# Fitting a minibinder to an aromatic, acidic site on nucleoside deoxyribosyltransferase

This site on a Bifidobacterium nucleoside deoxyribosyltransferase posed a mixed chemical problem. Phenylalanine rings, which favor nonpolar cover, lay among aspartates and glutamates, which are costly to bury without a polar partner. A 65-residue minibinder had to accommodate both at once.

Target sequence: MIQTVQSRKENAMADTVDTADTAEPSAAAVGPDGRPCCRYDFYAAGPFFDDREVSSMEGLERVLEERGKVLFKPRFASDISVVGPRQCFEDDCGGILASRAVIANLIDDDPGTMFEIGFAYGHGIPVYGYHDGLQPGGSVNLMIAQSVRAIFAGPDDLAHWLDTGEHADLPIRQF

Starting binder: MRKIEELPVPDVKDMTHGERRQYAYTLHRVAAEQGLSRAFVKLWFKLMKGELTAAEFKELVRAAR

Structure prediction before any mutation:
Amino acid sequence: MIQTVQSRKENAMADTVDTADTAEPSAAAVGPDGRPCCRYDFYAAGPFFDDREVSSMEGLERVLEERGKVLFKPRFASDISVVGPRQCFEDDCGGILASRAVIANLIDDDPGTMFEIGFAYGHGIPVYGYHDGLQPGGSVNLMIAQSVRAIFAGPDDLAHWLDTGEHADLPIRQF
Amino acid sequence: MRKIEELPVPDVKDMTHGERRQYAYTLHRVAAEQGLSRAFVKLWFKLMKGELTAAEFKELVRAAR
Repeated sequence: MIQTVQSRKENAMADTVDTADTAEPSAAAVGPDGRPCCRYDFYAAGPFFDDREVSSMEGLERVLEERGKVLFKPRFASDISVVGPRQCFEDDCGGILASRAVIANLIDDDPGTMFEIGFAYGHGIPVYGYHDGLQPGGSVNLMIAQSVRAIFAGPDDLAHWLDTGEHADLPIRQF
Repeated sequence: MRKIEELPVPDVKDMTHGERRQYAYTLHRVAAEQGLSRAFVKLWFKLMKGELTAAEFKELVRAAR
């Protein structure tokens, strides 16, 4: 089923031409009035179960923050031992909705990260994949690969895109 | 600011994947705030796999401070 954009445009406030002309890596996340209205440049989605995941997430976060990007980081938002799982879930979803885009670390196919990708995609929020160590011909799930606008193969690849706006995905197998 | 030894020590058998994921977030935040090393994260994963008891985990975390 295809939802038409025109019904939402009639409800959106008429904007100046200036709002449509700005090009940014995170510009696809928009508020109800068609303008970027978000407190965060990126929601940083990914797991922290072991040293590999921690290093991968910290590398991703460092590249973005060195370039002045403001991140929503779930681990600094809600404390499950204080507010419980429902509130953590709602706060993280709110964090996604308050972000211009999601950057999702595909490490280990973490199911929480996969949900965050799907939630953002369904809300029209751009999702970018990050997969440090991805090789040409590497496997990425078909639903995930189709949900993301790009897959960055590590910190240098992400940095290049942030610095230049240019990126070409490595060839992948979609499984 | 909560000290690491004051956190609830979960029984892994009672936690879903989503609960463990959110507890990992909390542990990393608290560890960062208290200057604890990544060795702390390894203790957490041993606890989740049943390789440590809750009492052993608490003692090792306290000794790491």

Nothing was measured in a lab, and every structure and effect described here was computed. Each candidate was made from the working design, meaning the best so far, and compared with it. All changes were to the binder, and residues of the target are labelled as such.

## The two helices and the N-terminal loop

The first candidate was T26L+F45E. T26, in helix 1, had hydrogen-bonded to and packed against target D79, while F45, in helix 2, had rested on target F49. Once evaluated, this binder was predicted to bind more weakly than the starting design, and it had no reliable pose. Leucine cannot supply threonine's hydrogen bond, and glutamate brought negative charge toward an acidic surface, so either change could have been responsible.

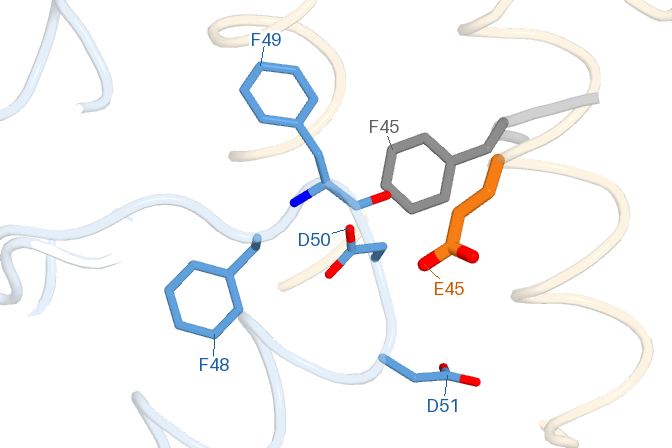
F45E overlaid on the earlier pose near target F48, F49, D50 and D51, with the old side chain gray, the new one orange and target residues blue. In every panel, a dashed line is a polar contact in that particular model; the text counts only contacts that most of the models share.

Next came H17Y, in helix 1, where histidine had packed on target F49 and P111 and hydrogen-bonded to target D110. With H17Y, predicted binding came out about equal, so the starting design stayed. Tyrosine kept those contacts, but the pose shifted. Binder K46 and K49 gained salt bridges to target D51, while binder R21 lost contacts around target D110, G112 and T113. The gains and losses may have cancelled.

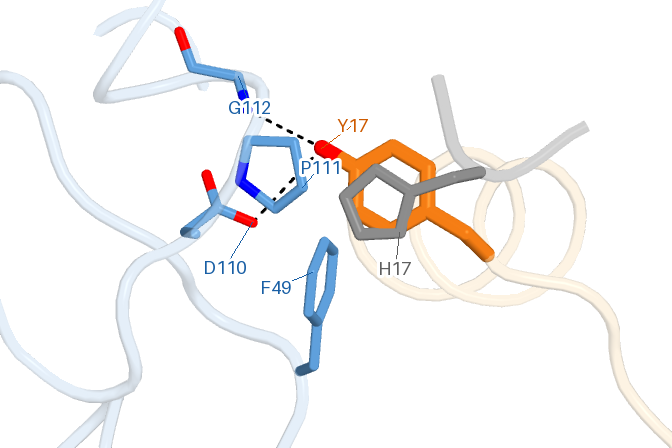
H17Y beside target F49, D110, P111 and G112.

V9I added a methylene group to a loop residue that had no lasting target contact. With it, the models suggested, the binder might well bind more avidly, and V9I entered the working design. Isoleucine did not engage the target either. Elsewhere, binder H28 gained hydrogen bonds to target E58 and R75, and binder K42 lost its salt bridge to target D51. The benefit was presumably indirect, perhaps from altered packing within the binder.

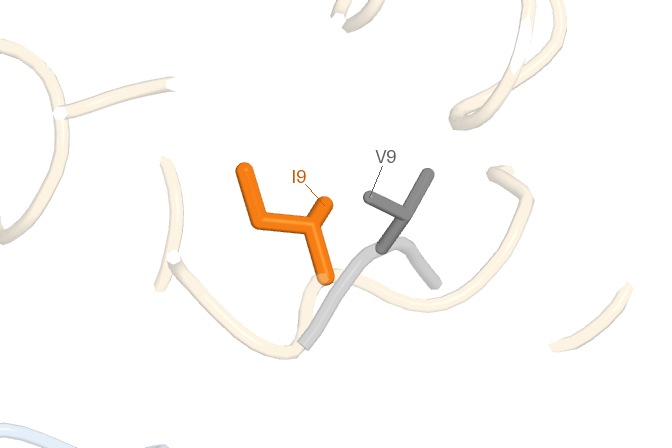
V9I, with no target residue close enough to draw.

E33L replaced a helix 1 glutamate that also lacked a steady partner on the target. Seemingly, this variant's predicted affinity was far lower than the working design's, and no dependable pose emerged. The contacts did not explain this. The glutamate may have supported the binder's own fold.

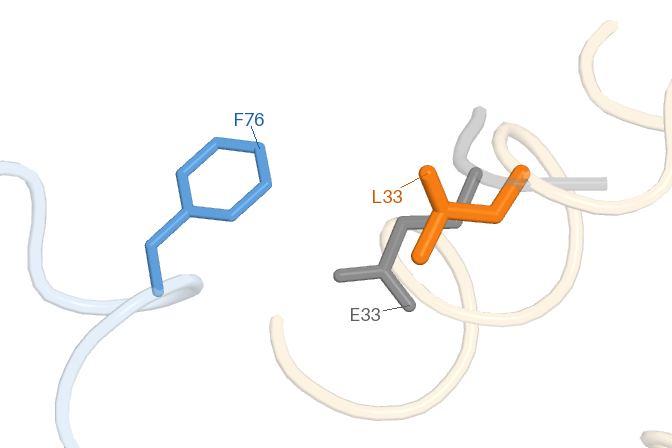
E33L overlaid on the earlier pose near target F76.

## Helix 1 and the acidic patch

R21Y+E33V paired another change at position 33 with one in the middle of the interface. R21 had formed salt bridges with target D110 and E116, hydrogen-bonded to target T113, and packed on target F49, D110 and G112. The pair was expected to weaken the complex greatly, and gave no trustworthy placement. Losing the positive charge between those carboxylates was a plausible cause, though E33V could have contributed.

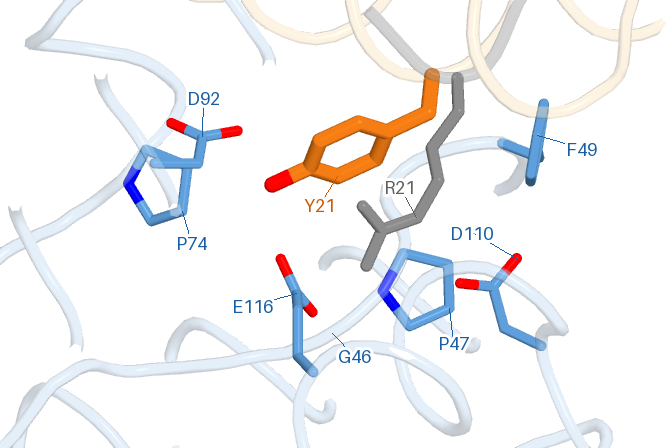
R21Y overlaid on the earlier pose near target F49, D92, D110 and E116.

The next candidate combined M1V+R2I+H17Q+W44Y. M1 had made no steady contact, and R2 had salt-bridged to target D79 and hydrogen-bonded to target S81. H17 had lain on target F49 and P111, and W44 on target F48. These changes sent predicted binding down and left the pose uncertain. Removing R2's charge or H17's ring might have mattered, but the effects could not be separated.

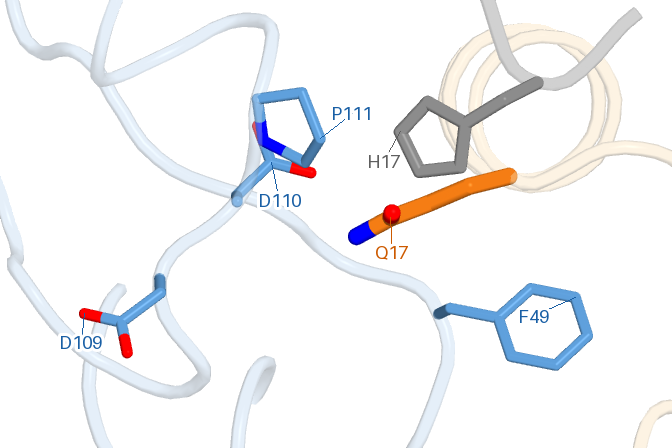
H17Q beside target F49, D109, D110 and P111.

Y25R replaced a ring that had packed on target F48, P74 and R75 and hydrogen-bonded to the backbone of target G46. On evaluation, this binder was predicted to bind more weakly than the working design. Arginine kept those packing partners, reached target A77 and C88, hydrogen-bonded to the target P74 backbone and salt-bridged to target D92. However, the G46 bond disappeared, and binder R21 traded its salt bridge with target D110 for one with D92. The added contacts apparently did not repay the disturbance to the existing network.

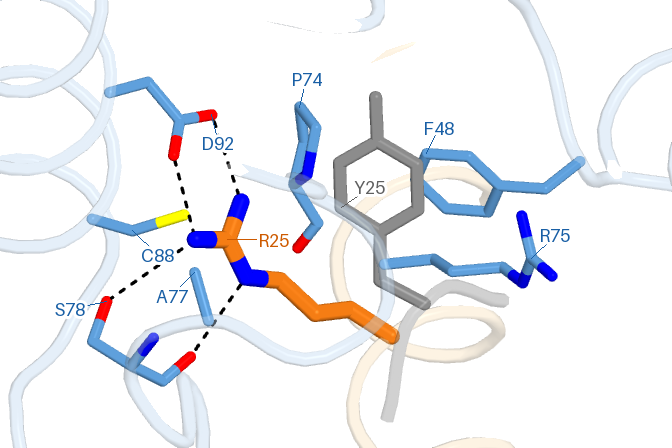
Y25R among target F48, P74, R75, A77, C88 and D92.

H17F+E19L+R21Q+W44T altered R21's charged network along with the packing of H17 on target F49 and P111, E19 on target I80, and W44 on target F48. With this set, computed binding came out much weaker, without a credible pose. Glutamine can hydrogen-bond but cannot form salt bridges, making R21Q one suspect among several.

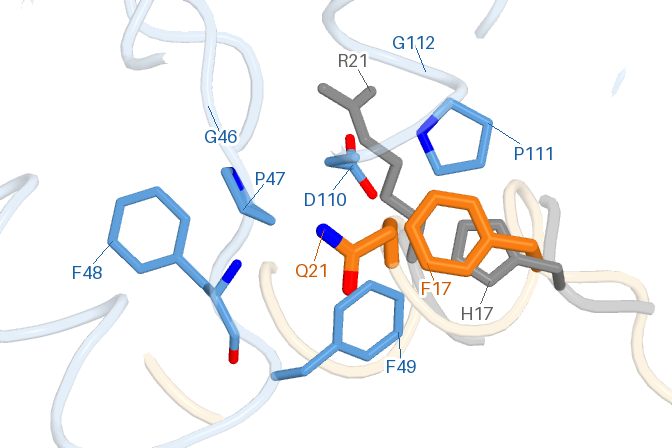
R21Q and H17F overlaid on the earlier pose near target F49, D110, P111 and G112.

R21N changed only the arginine that bridged target D110 and E116. With it, the binder might well bind far less avidly, according to the prediction, and its placement was unresolved. This tied a large loss to position 21 alone. Asparagine is short and neutral, so it probably could neither reach the carboxylates nor balance their charge.

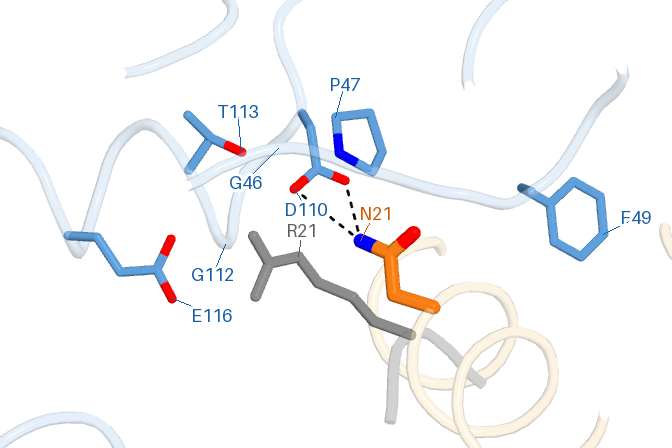
R21N near target F49, D110, G112, T113 and E116.

## Around binder H28 and the flanks of the site

P8M+E19D+H28E+R38Y touched several regions. P8 had packed on target S81, and E19 on target I80. H28 had lain against target F48, V54 and R75, with hydrogen bonds to target E58 and R75, while R38 had only grazed target D51, V54 and E58. The variant's modelled affinity appeared far lower, and no pose could be trusted. The set made the binder more negative near target E58, so repulsion was one possible reason.

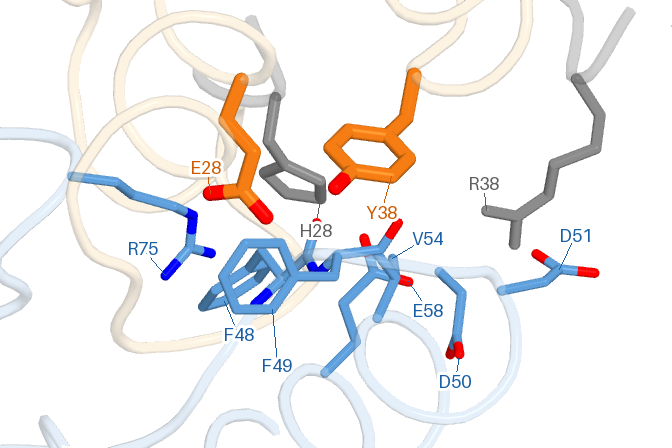
R38Y and H28E overlaid on the earlier pose near target F48, D51, V54, E58 and R75.

In R20A+R21L+Y23H+F45Y, the R21 network was changed together with R20's light contact on target F49, Y23's packing on target I80 and S81, and F45's packing on target F49, D50, D51 and V54. This combination was expected to weaken the complex severely, and yielded no settled arrangement. Leucine offered the target's carboxylates no partner, which fitted the R21N result, but the other changes were not cleared.

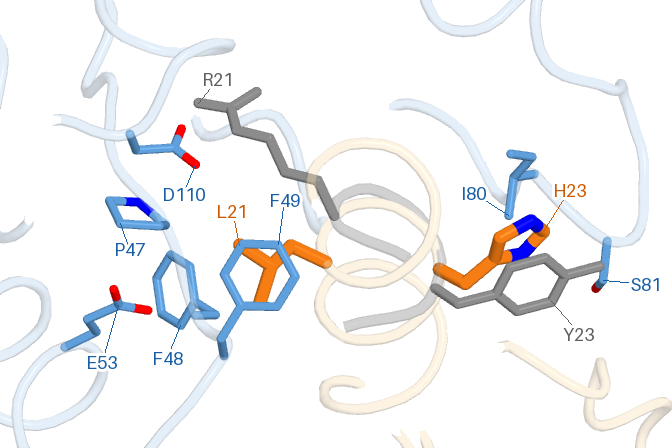
R21L and Y23H overlaid on the earlier pose near target F49, I80, S81 and D110.

H28Q, on its own, replaced the imidazole lying among target F48, V54, E58 and R75. Predicted binding went sharply down against the working design, with no reliable pose. Glutamine can also donate and accept hydrogen bonds, so the flat ring and its fit against target F48 were probably what it failed to reproduce.

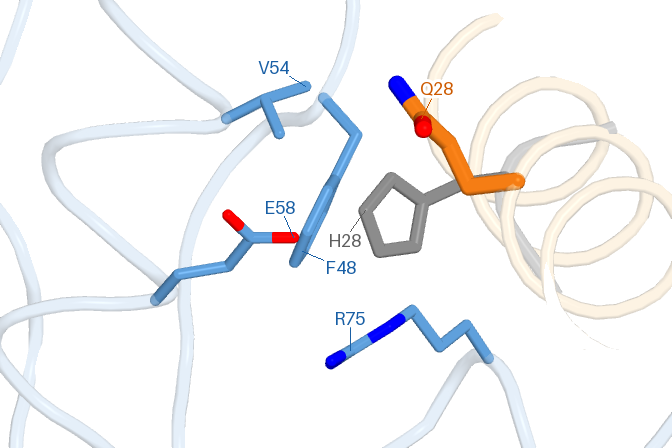
H28Q overlaid on the earlier pose near target F48, V54, E58 and R75.

E33V+R38K changed the noncontacting E33 and the arginine that brushed target D51, V54 and E58. When evaluated, this binder was predicted to bind much more weakly, and its position was uncertain. Such slight contacts explained little, especially as lysine kept the charge. The loss echoed E33L, although R38K was never tested alone.

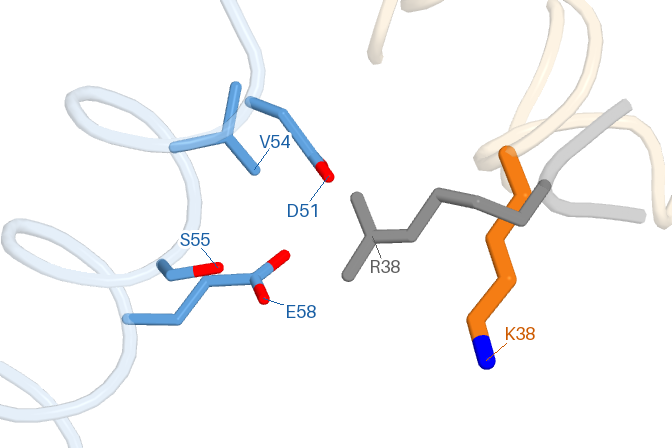
R38K overlaid on the earlier pose near target D51, V54, S55 and E58.

T26W+R29V followed. T26 had hydrogen-bonded to target D79, and R29 had packed on target R75 and F76 while hydrogen-bonding to the R75 backbone. With these changes, predicted binding came out far weaker, without a convincing pose. Tryptophan may have crowded a small space, or valine may have been too short to take over from arginine.

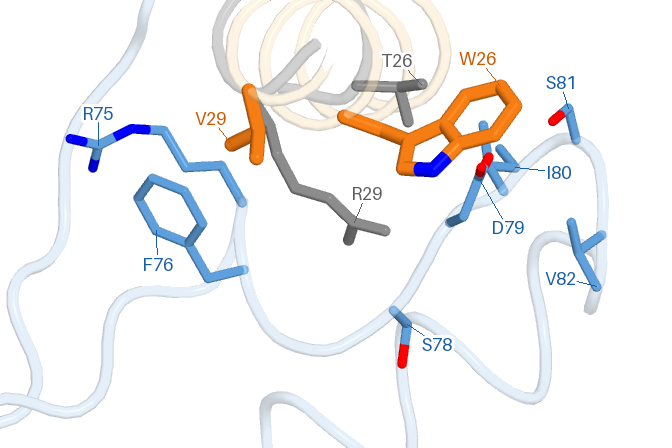
R29V and T26W overlaid on the earlier pose near target R75, F76, D79 and I80.

## The face against target F48 and F49

R20I replaced an arginine that had only skimmed target F49. The prediction was that this binder might well bind much less avidly, and no firm pose was found. That small contact hardly accounted for the loss. Arginine's charge may have suited the acidic site, or the beta-branched isoleucine may have strained helix 1.

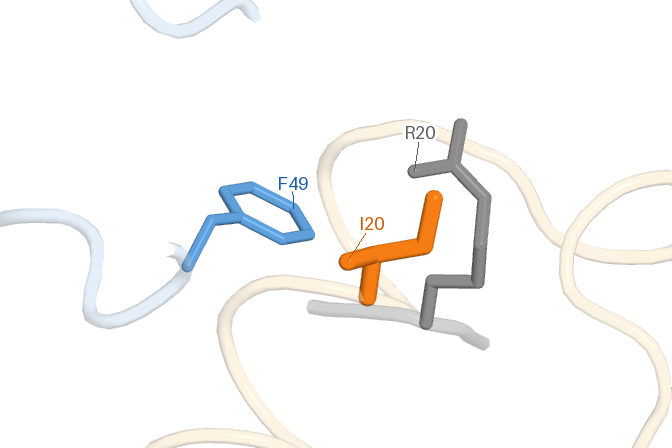
R20I overlaid on the earlier pose near target F49.

R21Y was then tried alone, swapping the partner of target D110, T113 and E116 for an aromatic ring. Its computed affinity seemed far below the working design's, again with no dependable placement. R21Y therefore did not need E33V to cause a large predicted loss. As with asparagine, the missing charge was a likely reason, even with target F49 nearby for a ring to pack on.

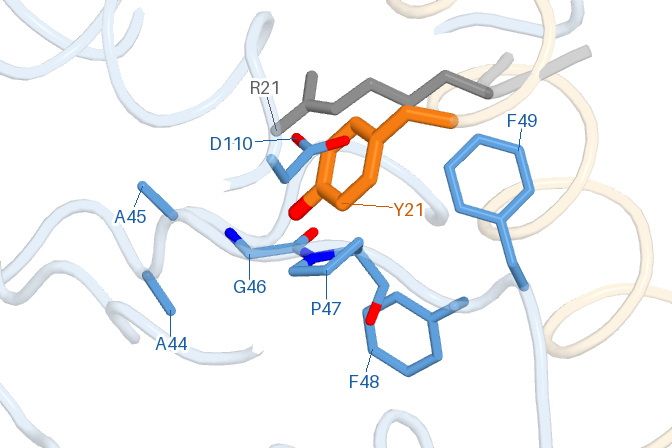
R21Y overlaid on the earlier pose near target G46, F48, F49 and D110.

P8N+H28Q+R29E+E33Q changed P8 at target S81, H28 beside target F48, R29 on target R75 and F76, and the noncontacting E33. The set was expected to weaken the complex greatly, and left the binder without a clear position. H28Q alone had done as much, so little could be learned about its companions.

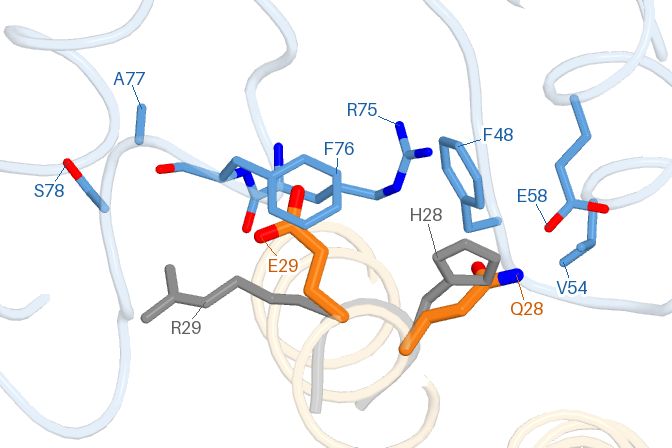
H28Q and R29E overlaid on the earlier pose near target F48, E58, R75 and F76.

P8Q+A24I replaced the proline on target S81 and the alanine on target F48. Predicted binding went up by a large margin, and both changes joined the working design. Q8 made no steady contact, while I24 packed on target F49 instead of F48. Binder T26 gained a hydrogen bond to the target I80 backbone, and binder K42 regained its salt bridge to target D51. Binder H28 lost its contact with target V54 and its hydrogen bonds to target E58 and R75, so those appeared dispensable. Extra nonpolar cover for F49 may have helped, but neither change was isolated.

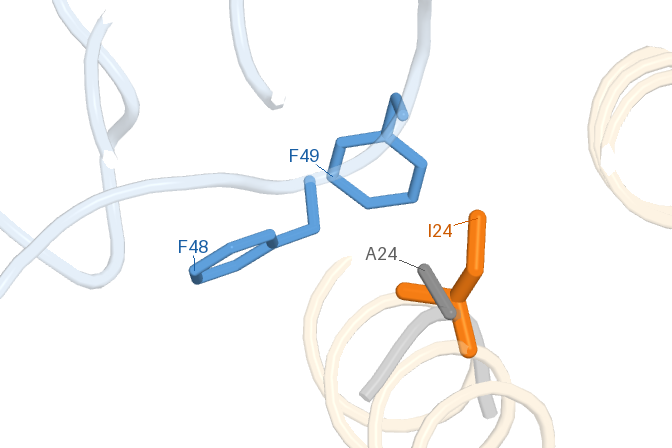
A24I beside target F48 and F49.

Q8P+H17Y+I24A+W44I reversed that pair and added two other changes. Q8 and W44 had no steady target contact by then. I24 had packed on target F49, and H17 had lain on target F49 and P111 with a hydrogen bond to target D110. Once evaluated, this binder was predicted to bind more strongly, and it became the working design. P8 returned to target S81, A24 returned to target F48, and I44 made no lasting contact. Y17 kept histidine's contacts and added a hydrogen bond to the target G112 backbone, while binder Q22 lost its contacts with target C88 and D92. The new bond may have helped, but H17Y had been neutral in the starting design, so the gain probably depended on its surroundings.

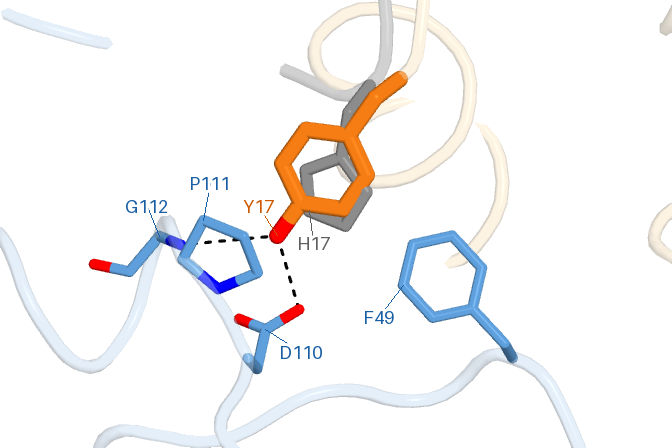
H17Y beside target F49, D110, P111 and G112.

## What this target wants from a binder

That last candidate was the overall best. It differed from the start by V9I+H17Y+W44I, had a confidently modelled interface, and was predicted to bind far more strongly.

Final binder: MRKIEELPIPDVKDMTYGERRQYAYTLHRVAAEQGLSRAFVKLIFKLMKGELTAAEFKELVRAAR

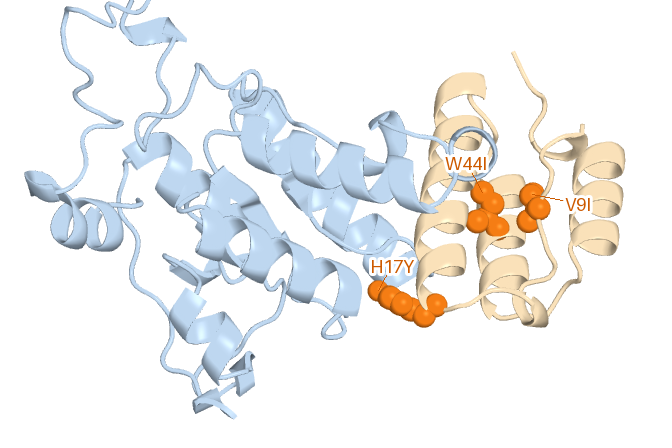
The whole final complex, with the target pale blue, the binder pale orange and side chains that differ from the start as orange spheres.

Helix 1 carried most of the interface. The predictions favored a long, positive arginine at binder position 21 for target D110 and E116, tyrosine at 25 for target F48 and the G46 backbone, and histidine at 28 against target F48. They also favored keeping R20 and E33, although contacts explained neither preference well.

Position 17 accepted histidine or tyrosine, rings able to cover target F49 and P111 while hydrogen-bonding to target D110. Position 24 accommodated a nonpolar alanine or isoleucine, and isoleucine at 9 was favored without touching the target. Binder Y23 on target I80, T26 on target D79, R29 on target F76 and F45 near target V54 completed the surface, but were only changed in combinations.

The predictions argued against neutral replacements for R21, flexible side chains in place of the rings at 25 and 28, and, less firmly, added negative charge facing this acidic site. They also discouraged treating a residue with little target contact as free to change.